# Interface edits in an antibody Fv against ribosomal protein uL29

The target is bacterial large ribosomal subunit protein uL29.

Target sequence: METKELRDMSADDLRNKRDALREEIAHLKLKKATSRLENPMSLKATKRDLARLETILREKTAAPK

Starting Fv, numbered sequentially along each chain: VH: QVQLVQSGAEVKKPGSSVKVSCKASGGSFRNLGISWVRQAPGQGLEWMGWILFSNGKTNYAQKFQGRVIITADESSNTAYMELNSLKSEDTAVYYCAKGLIFELPYYGPVLPTPMDIWGQGTMVTVSS VL: DIVLTQTPLSLPVSLGDQASISCRSSQSLVSSYGNNYLHWYLQKPGQSPKLLIYKASRLRSGVPDRFSGSGSGTDFTLKISRVEAEDLGVYFCSQTLRANSHTFGAGTKLELK

Folding the sequences together gives this model.
């Protein structure tokens, strides 16, 4: 997931993408808990993507200076 | 900000096909999803399907399965909706609408966002 | 398909009134994460629909705060605290819970008495 792509998105679009990543994390956690997660790095990578998105969302919603 | 501009009004005979275009401008089109929604005169809204620009993946409403073809040309930032075997009850305004359709890279469904930006609509009239 | 039932179908008001519109879903619209995939649109005469509220209660940027949404699961409400002339039109609820099935309510016409 590229930072440039995220910076081009509106705040509303970023909030919707945040929810999509949260849904994926919920599904991956369930698969991990039931020993069905084939790629353990997928959860970590998705959490990293969410953290990157949240940083950019904070930047877009901060008061201008 | 993304803007959606649709092709002009069309008058068609029963049994023919119509292809409506929807050009997107003013933003990144990765993860851009285009939904098609129609509205018969004096009626409510009816979802027809969507397409994800980046890979051409589609989903169609069951009612239109087999009659509708939604395509996208990423190079021109244009989506198309083709409706075949037209009947008089297909007379409607056809809208394209933008949302994010996110195909998750590891697991999970494509999670469409609500349709945020709408085109101006294209009137399609089917009469003999 | 998930059926959305709106009530009332017609809502006559005076300017300045509070307005309340209900949307009921035949199935729960809550995702596994806990989000409600229920959205509200306003269509003014001769115009394309405009998104007001998404995921039950989230106000789209630029929409006045006299609009609010509430509810969860199967029962949802849109409220307008003081109706203005620009609020007149048809309100639709919509659901996007499943990628292959999006549906709309029949609409509620907000009109002057």
């Amino acid at each position: 997931m590229e930072t440039k792509e995220l910076r081009d998105m509106s705040a509303d679009d970023l909030r919707n993408k945040r929810d999509a990543l949260r849904e994926e994390i919920a599904h991956l956690k369930l698969k991990k808990a039931t020993s069905r997660l084939e790629n353990p790095m997928s959860l970590k990578a998705t959490k990293r993507d969410l953290a990157r998105l949240e940083t950019i969302l904070r930047e877009k919603t901060a008061a201008p200076k | 900000q993304v803007q959606l501009v649709q092709s002009g009004a069309e008058v068609k005979k029963p049994g023919s096909s119509v292809k409506v275009s929807c050009k997107a401008s003013g933003g990144s089109f990765r993860n851009l999803g285009i939904s098609w929604v129609r509205q018969a005169p004096g009626q409510g809204l009816e979802w027809m399907g969507w397409i994800l620009f980046s890979n051409g993946k589609t989903n169609y409403a069951q009612k239109f399965q087999g009659r509708v073809i939604i395509t996208a040309d990423e190079s021109s930032n244009t989506a198309y909706m083709e409706l075949n075997s037209l009947k008089s009850e297909d007379t409607a305004v056809y809208y394209c609408a933008k949302g994010l359709i996110f195909e998750l890279p590891y697991y999970g469904p494509v999670l469409p966002t609500p349709m945020d930006i709408w085109g101006q609509g294209t009137m399609v009239t089917v009469s003999s | 398909d998930i059926v959305l039932t709106q009530t009332p179908l017609s809502l006559p008001v005076s300017l300045g009134d509070q307005a309340s519109i209900s949307c009921r879903s035949s199935q729960s619209l809550v995702s596994s994460y806990g989000n409600n995939y229920l959205h509200w649109y306003l269509q003014k005469p001769g115009q394309s629909p405009k998104l007001l509220i998404y995921k039950a209660s989230r106000l789209r940027s630029g929409v006045p705060d006299r609009f609010s949404g509430s509810g969860s699961g199967t029962d949802f409400t849109l409220k307008i605290s003081r109706v203005e002339a620009e609020d007149l039109g048809v309100y639709f609820c919509s659901q996007t819970l499943r990628a292959n099935s999006h549906t709309f309510g029949a609409g509620t016409k907000l009109e002057l008495k």

All structures and binding outcomes described here are computational predictions, and none comes from an experiment.

## CDR-H3 and CDR-L1

Step 1 is heavy D116T, and the variant is predicted to bind about as well as the starting design, which serves as the initial baseline. The starting design cannot be placed reliably on the target, so the original contacts of this CDR-H3 aspartate are unknown. The threonine forms no consistent contact, and the edit is not kept.

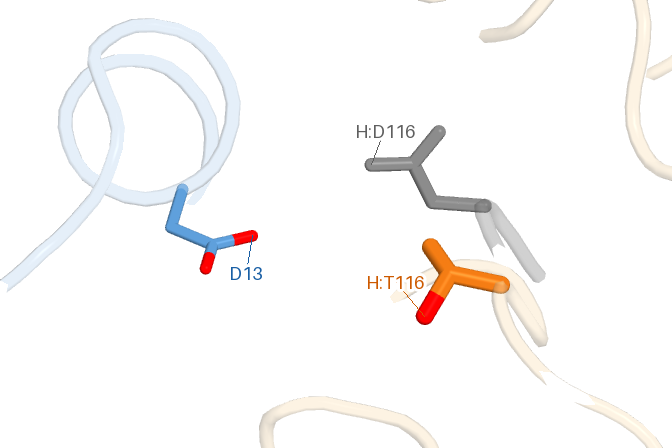
Heavy D116T with target D13, showing the old side chain in gray, the new one in orange and the target in blue. Here and below, any dashes link polar atoms that lie close in one sampled model; the discussion ignores those that don't recur across predictions.

Step 2 sets light N35L against the baseline, and the predicted advantage goes to the variant. The model now settles on a pose, with this CDR-L1 leucine resting against target D19 and E23. Both are acidic, but their side-chain carbons offer a nonpolar surface that may suit leucine better than asparagine. Light N35L enters the baseline.

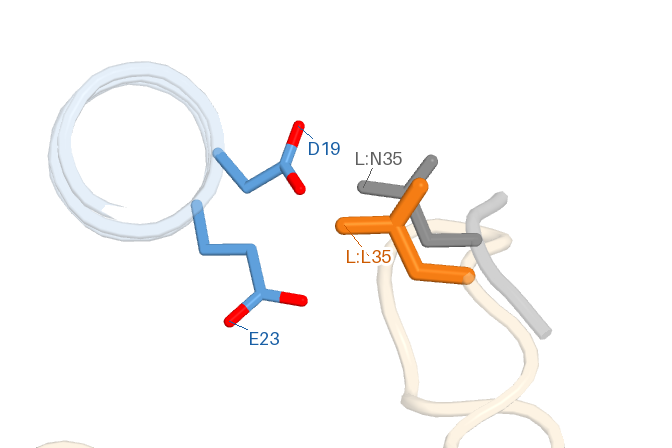
Light N35L with target D19 and E23.

## CDR-H1 and the light-chain loops

In step 3, heavy F29Y is neutral with respect to predicted affinity. Neither ring engages the target consistently from this CDR-H1 position, so the added hydroxyl apparently finds no partner there. Phenylalanine stays.

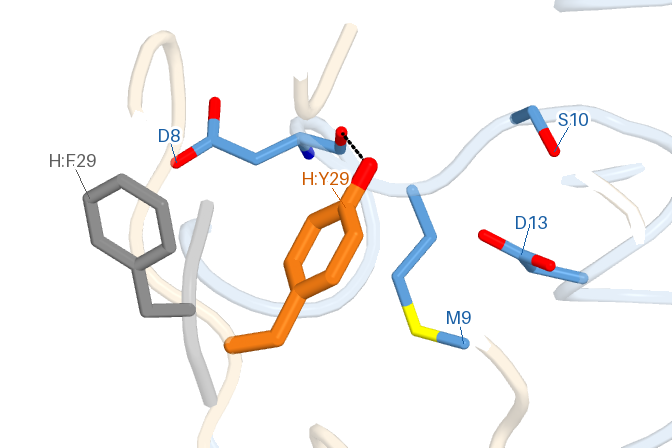
Heavy F29Y with target D8, M9, S10 and D13.

Step 4 is light Y33G, and variant and baseline are computed to bind about equally. The CDR-L1 tyrosine lies against target E23, A26 and H27 and hydrogen bonds to H27. Glycine gives up these contacts but makes a backbone hydrogen bond with target E23, while light R58 comes close to the similarly charged target R18. The new bond may offset the loss of the ring. The baseline keeps tyrosine.

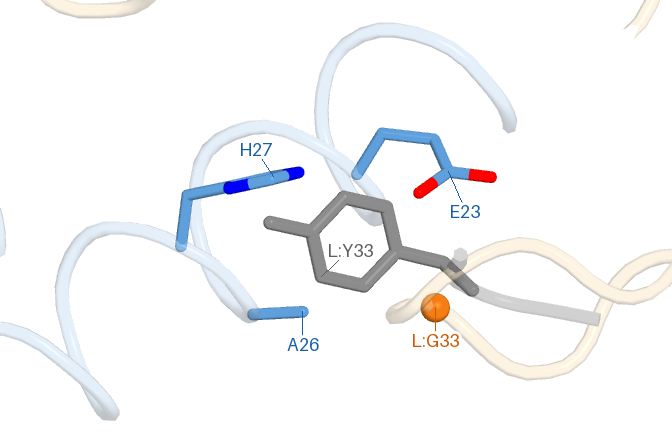
Light Y33G with target E23, A26 and H27.

Step 5 compares light L59Q with the baseline, and the prediction is a tie. This CDR-L2 leucine only grazes target D12, and glutamine holds no lasting contact, so little seems to be at stake. The edit is set aside.

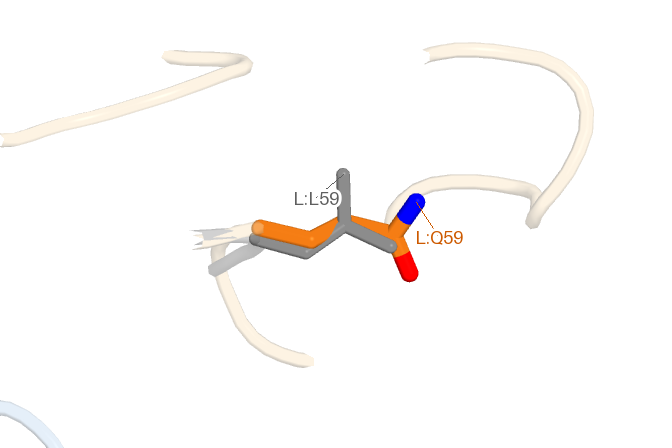
Light L59Q, with no target residue near enough to be drawn.

In step 6, heavy S28G leaves modelled affinity essentially unchanged. The CDR-H1 serine makes marginal contact with target D8, and glycine loses it, which suggests that the contact contributes little. Serine is retained.

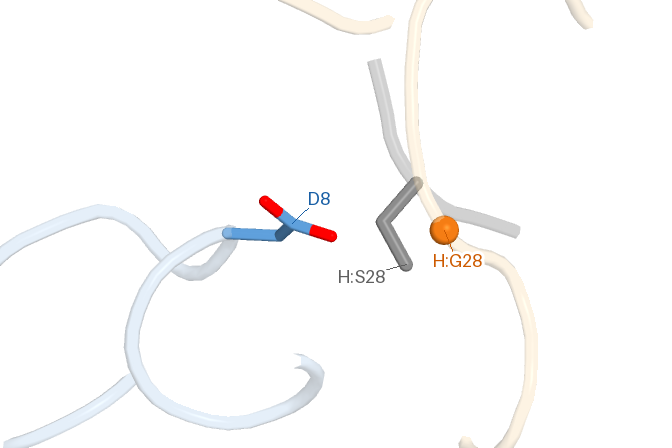
Heavy S28G with target D8.

Step 7 combines light Y33K, Y37N and S61R, and the variant is predicted to bind more weakly than the baseline. Before the edits, light Y33 covers target E23, A26 and H27, and its CDR-L1 neighbor Y37 hydrogen bonds to target E23. Light S61, in CDR-L2, holds target D12 through backbone and side-chain hydrogen bonds.

The variant has no dependable pose. Positive charges might seem suited to these acidic partners, but they probably cannot replace hydrogen bonds that depend on side-chain length and direction. No single edit can be blamed, and all are dropped.

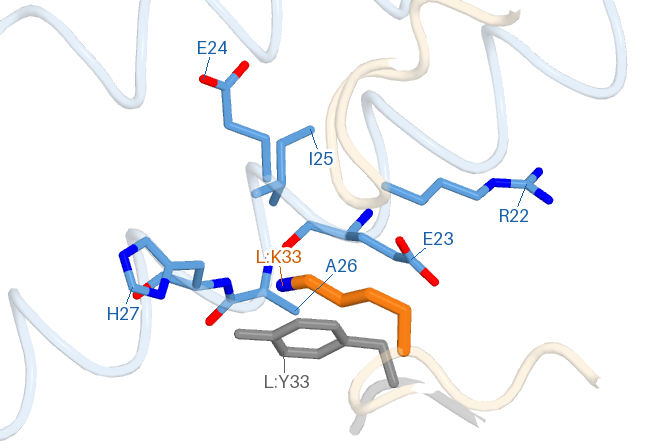
Light Y33K, with the variant laid onto the earlier design's pose, beside target R22, E23, A26 and H27.

## The heavy-chain loops and CDR-L2

Step 8 tests heavy N31K, heavy D116R and light K55N together, and the computed advantage lies with the baseline. There, heavy N31 in CDR-H1 hydrogen bonds to target E5, and heavy D116 sits near the like charge of target D13. Light K55, in CDR-L2, hydrogen bonds to target N16 and lies along target D19, forming a salt bridge with it.

The edited Fv cannot be positioned with confidence. Arginine could in principle relieve the repulsion from target D13, whereas asparagine cannot preserve the lysine's salt bridge. That loss is a plausible cause, but the effects are not separated. None of the edits is kept.

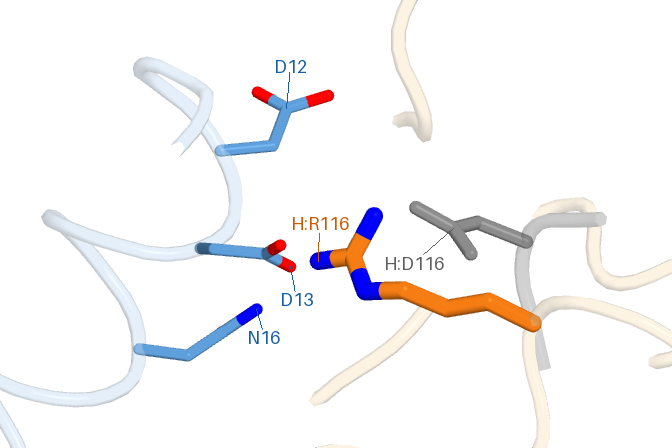
Heavy D116R with target D12, D13 and N16.

In step 9, heavy Y106Q has no clear effect on predicted affinity. The CDR-H3 tyrosine nestles against target E24, L28 and S42 and makes a backbone hydrogen bond with E24. Glutamine keeps the contact with target L28 and hydrogen bonds to target K31, apparently a roughly even exchange. Tyrosine remains.

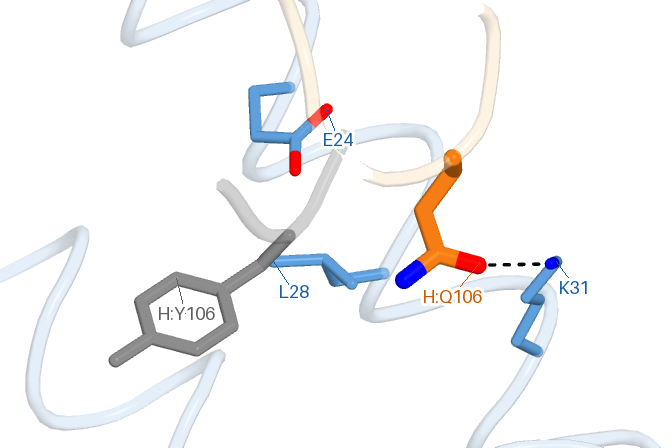
Heavy Y106Q, with the old binder laid onto the new pose, beside target E24, L28 and K31.

Step 10 is heavy S28T, and the variant is expected to bind much like the baseline. Threonine only brushes target D8, as serine does, so its extra methyl group seems to add no useful packing. The baseline is unchanged.

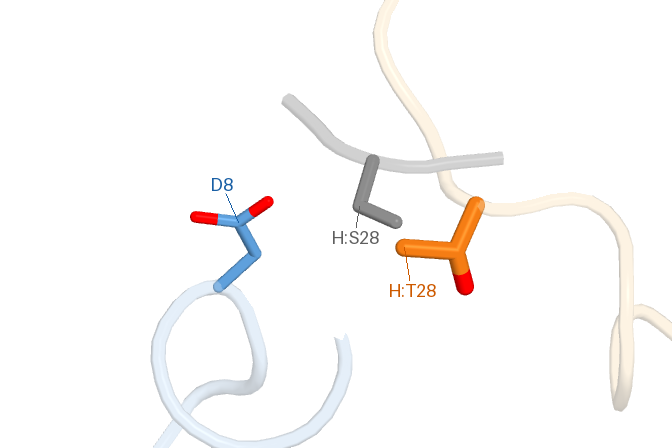
Heavy S28T with target D8.

## CDR-L1 along the target helix

Step 11 weighs light S32L against the baseline, and predicted binding favors the variant. Serine has no persistent target contact, whereas leucine reaches target A26, H27 and L30. These residues lie together on one face of a helix, and covering their largely nonpolar surface probably explains the gain. Elsewhere, light Y33 acquires a backbone hydrogen bond with target E23, and the light framework residue Y54 loses its packing against target D12 and N16. Light S32L joins N35L in the baseline.

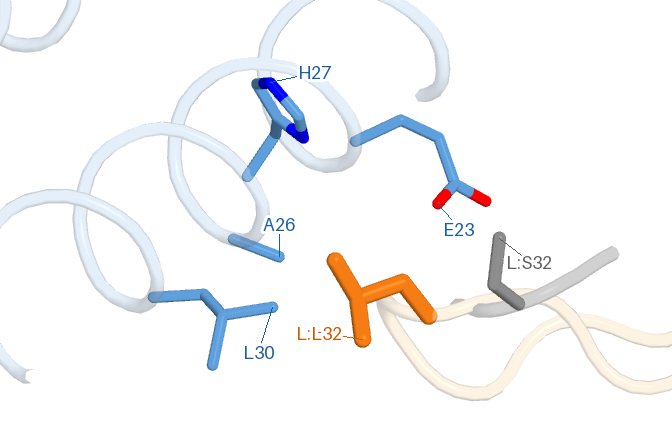
Light S32L with target E23, A26, H27 and L30.

In step 12, light Y33N reduces predicted affinity. In the current baseline, the tyrosine rests on target R22 and E23, with a hydrogen bond to R22 and a backbone hydrogen bond to E23. Asparagine still touches both residues but makes neither bond, and light Y37 also loses its hydrogen bond to target E23.

Because glycine is tolerated here in step 4, removal of the ring is an incomplete explanation. Glycine supports hydrogen bonding to target E23 while asparagine erodes it, which may account for the difference, although the two steps also start from different baselines. Tyrosine is kept.

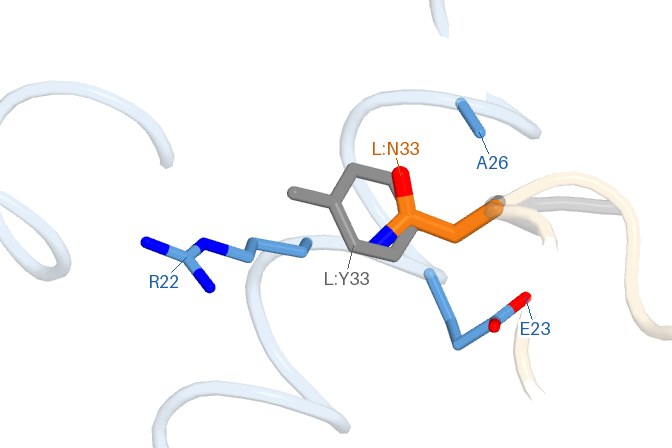
Light Y33N with target R22, E23 and A26.

## CDR-H1, CDR-H3 and CDR-L2

Step 13 applies heavy F29Y to the updated baseline, and the two designs are modelled to bind about equally. As in step 3, neither residue maintains contact with the target. The edit is not adopted.

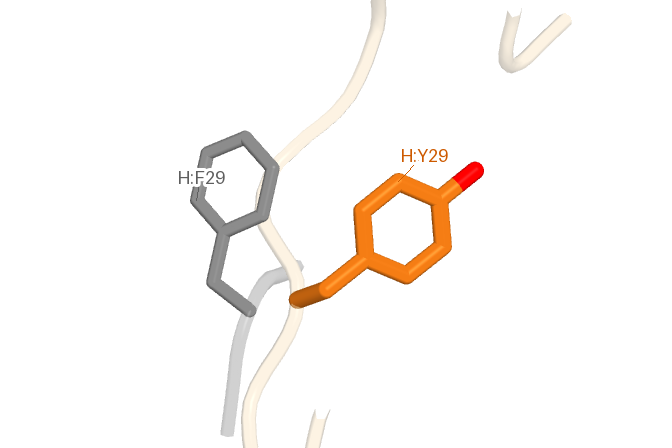
Heavy F29Y, with no target residue close enough to appear.

Step 14 sets heavy N31D, heavy T113S and light R60Y together against the baseline, and the variant has the predicted advantage. Heavy N31 by now only skims target E5, whereas aspartate forms a salt bridge with target K17. In CDR-H3, heavy S113 lies against target N16 just as threonine does. In CDR-L2, light R60 has no stable target contact, but tyrosine settles against target D12.

In addition, light Y33 gains packing against target A26, and light Y54 returns to target D12 and N16. The salt bridge and the added aromatic packing are plausible contributors, but no edit is tested alone. All are carried forward.

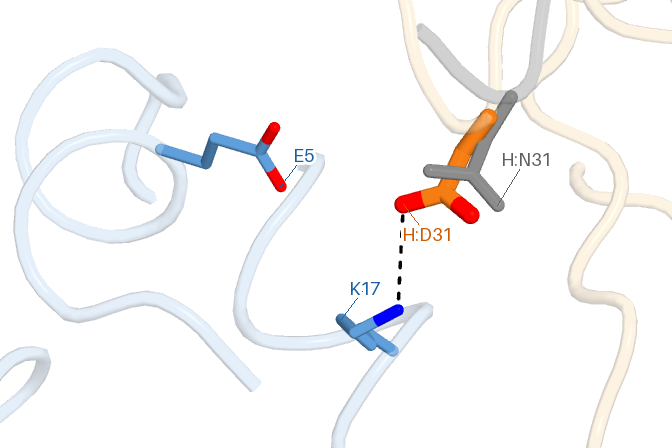
Heavy N31D with target E5 and K17.

In step 15, heavy L111I enhances computed affinity. Leucine and isoleucine both sit against target A20 and E23 from this CDR-H3 position, so the contacts do not explain the improvement. The edit enters the baseline.

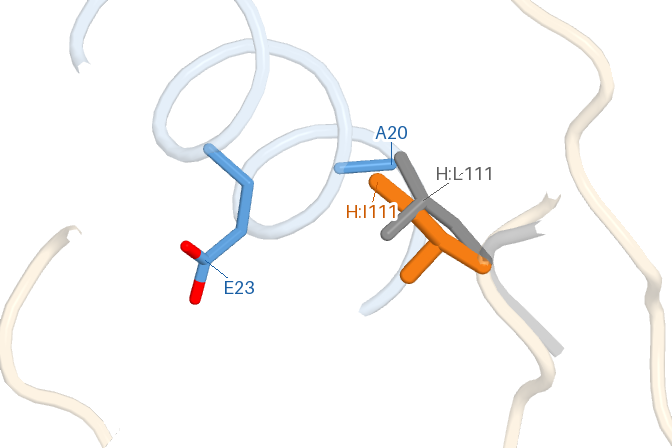
Heavy L111I with target A20 and E23.

## The whole interface

The best design carries heavy N31D, L111I and T113S with light S32L, N35L and R60Y. It is predicted to bind far better than the starting design, and its interface is modelled with confidence.

Final Fv: VH: QVQLVQSGAEVKKPGSSVKVSCKASGGSFRDLGISWVRQAPGQGLEWMGWILFSNGKTNYAQKFQGRVIITADESSNTAYMELNSLKSEDTAVYYCAKGLIFELPYYGPVIPSPMDIWGQGTMVTVSS VL: DIVLTQTPLSLPVSLGDQASISCRSSQSLVSLYGLNYLHWYLQKPGQSPKLLIYKASRLYSGVPDRFSGSGSGTDFTLKISRVEAEDLGVYFCSQTLRANSHTFGAGTKLELK

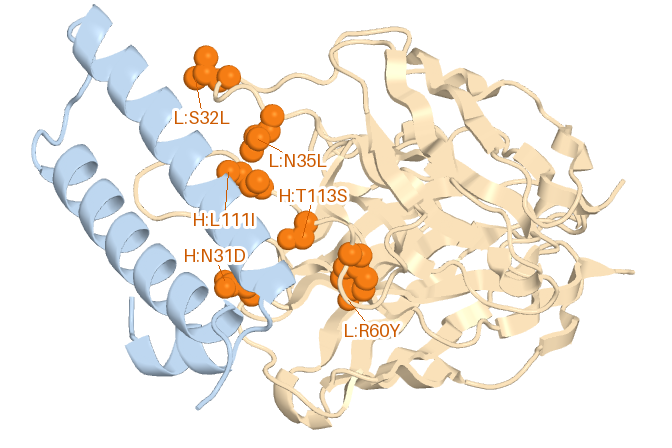
The final complex, with the target in pale blue, the binder in pale orange and the side chains that differ from the start as orange spheres.

The predictions favor a binder that lays nonpolar side chains along the target helix from D12 to L30 while supplying polar partners for its acidic residues. The clearest evidence comes from single edits: leucine at light 35 against target D19, leucine at light 32 against target A26 and H27, and isoleucine at heavy 111 against target A20 and E23. In the final model, heavy F102, L104, Y106 and Y107 extend this packing from target N16 to L28, although glutamine is tolerated at heavy 106.

Among polar contacts, the models favor hydrogen bonds to target E23 from light S31, Y33 and Y37, and to target D12 from light Y54 and S61. Positive side chains pair light K55 and R58 with target D19, heavy K98 with target D13, and heavy R30 with target E5. An acid at heavy 31 facing target K17, a serine at heavy 113 and a tyrosine at light 60 are supported only as a group.

The predictions argue against disrupting the hydrogen bonds around target E23, and against combinations that introduce basic residues while removing established partners of target D12, D19 or E23. They show no benefit from the edits tried at heavy 28, heavy 29 and light 59, where the binder makes little or no contact with the target.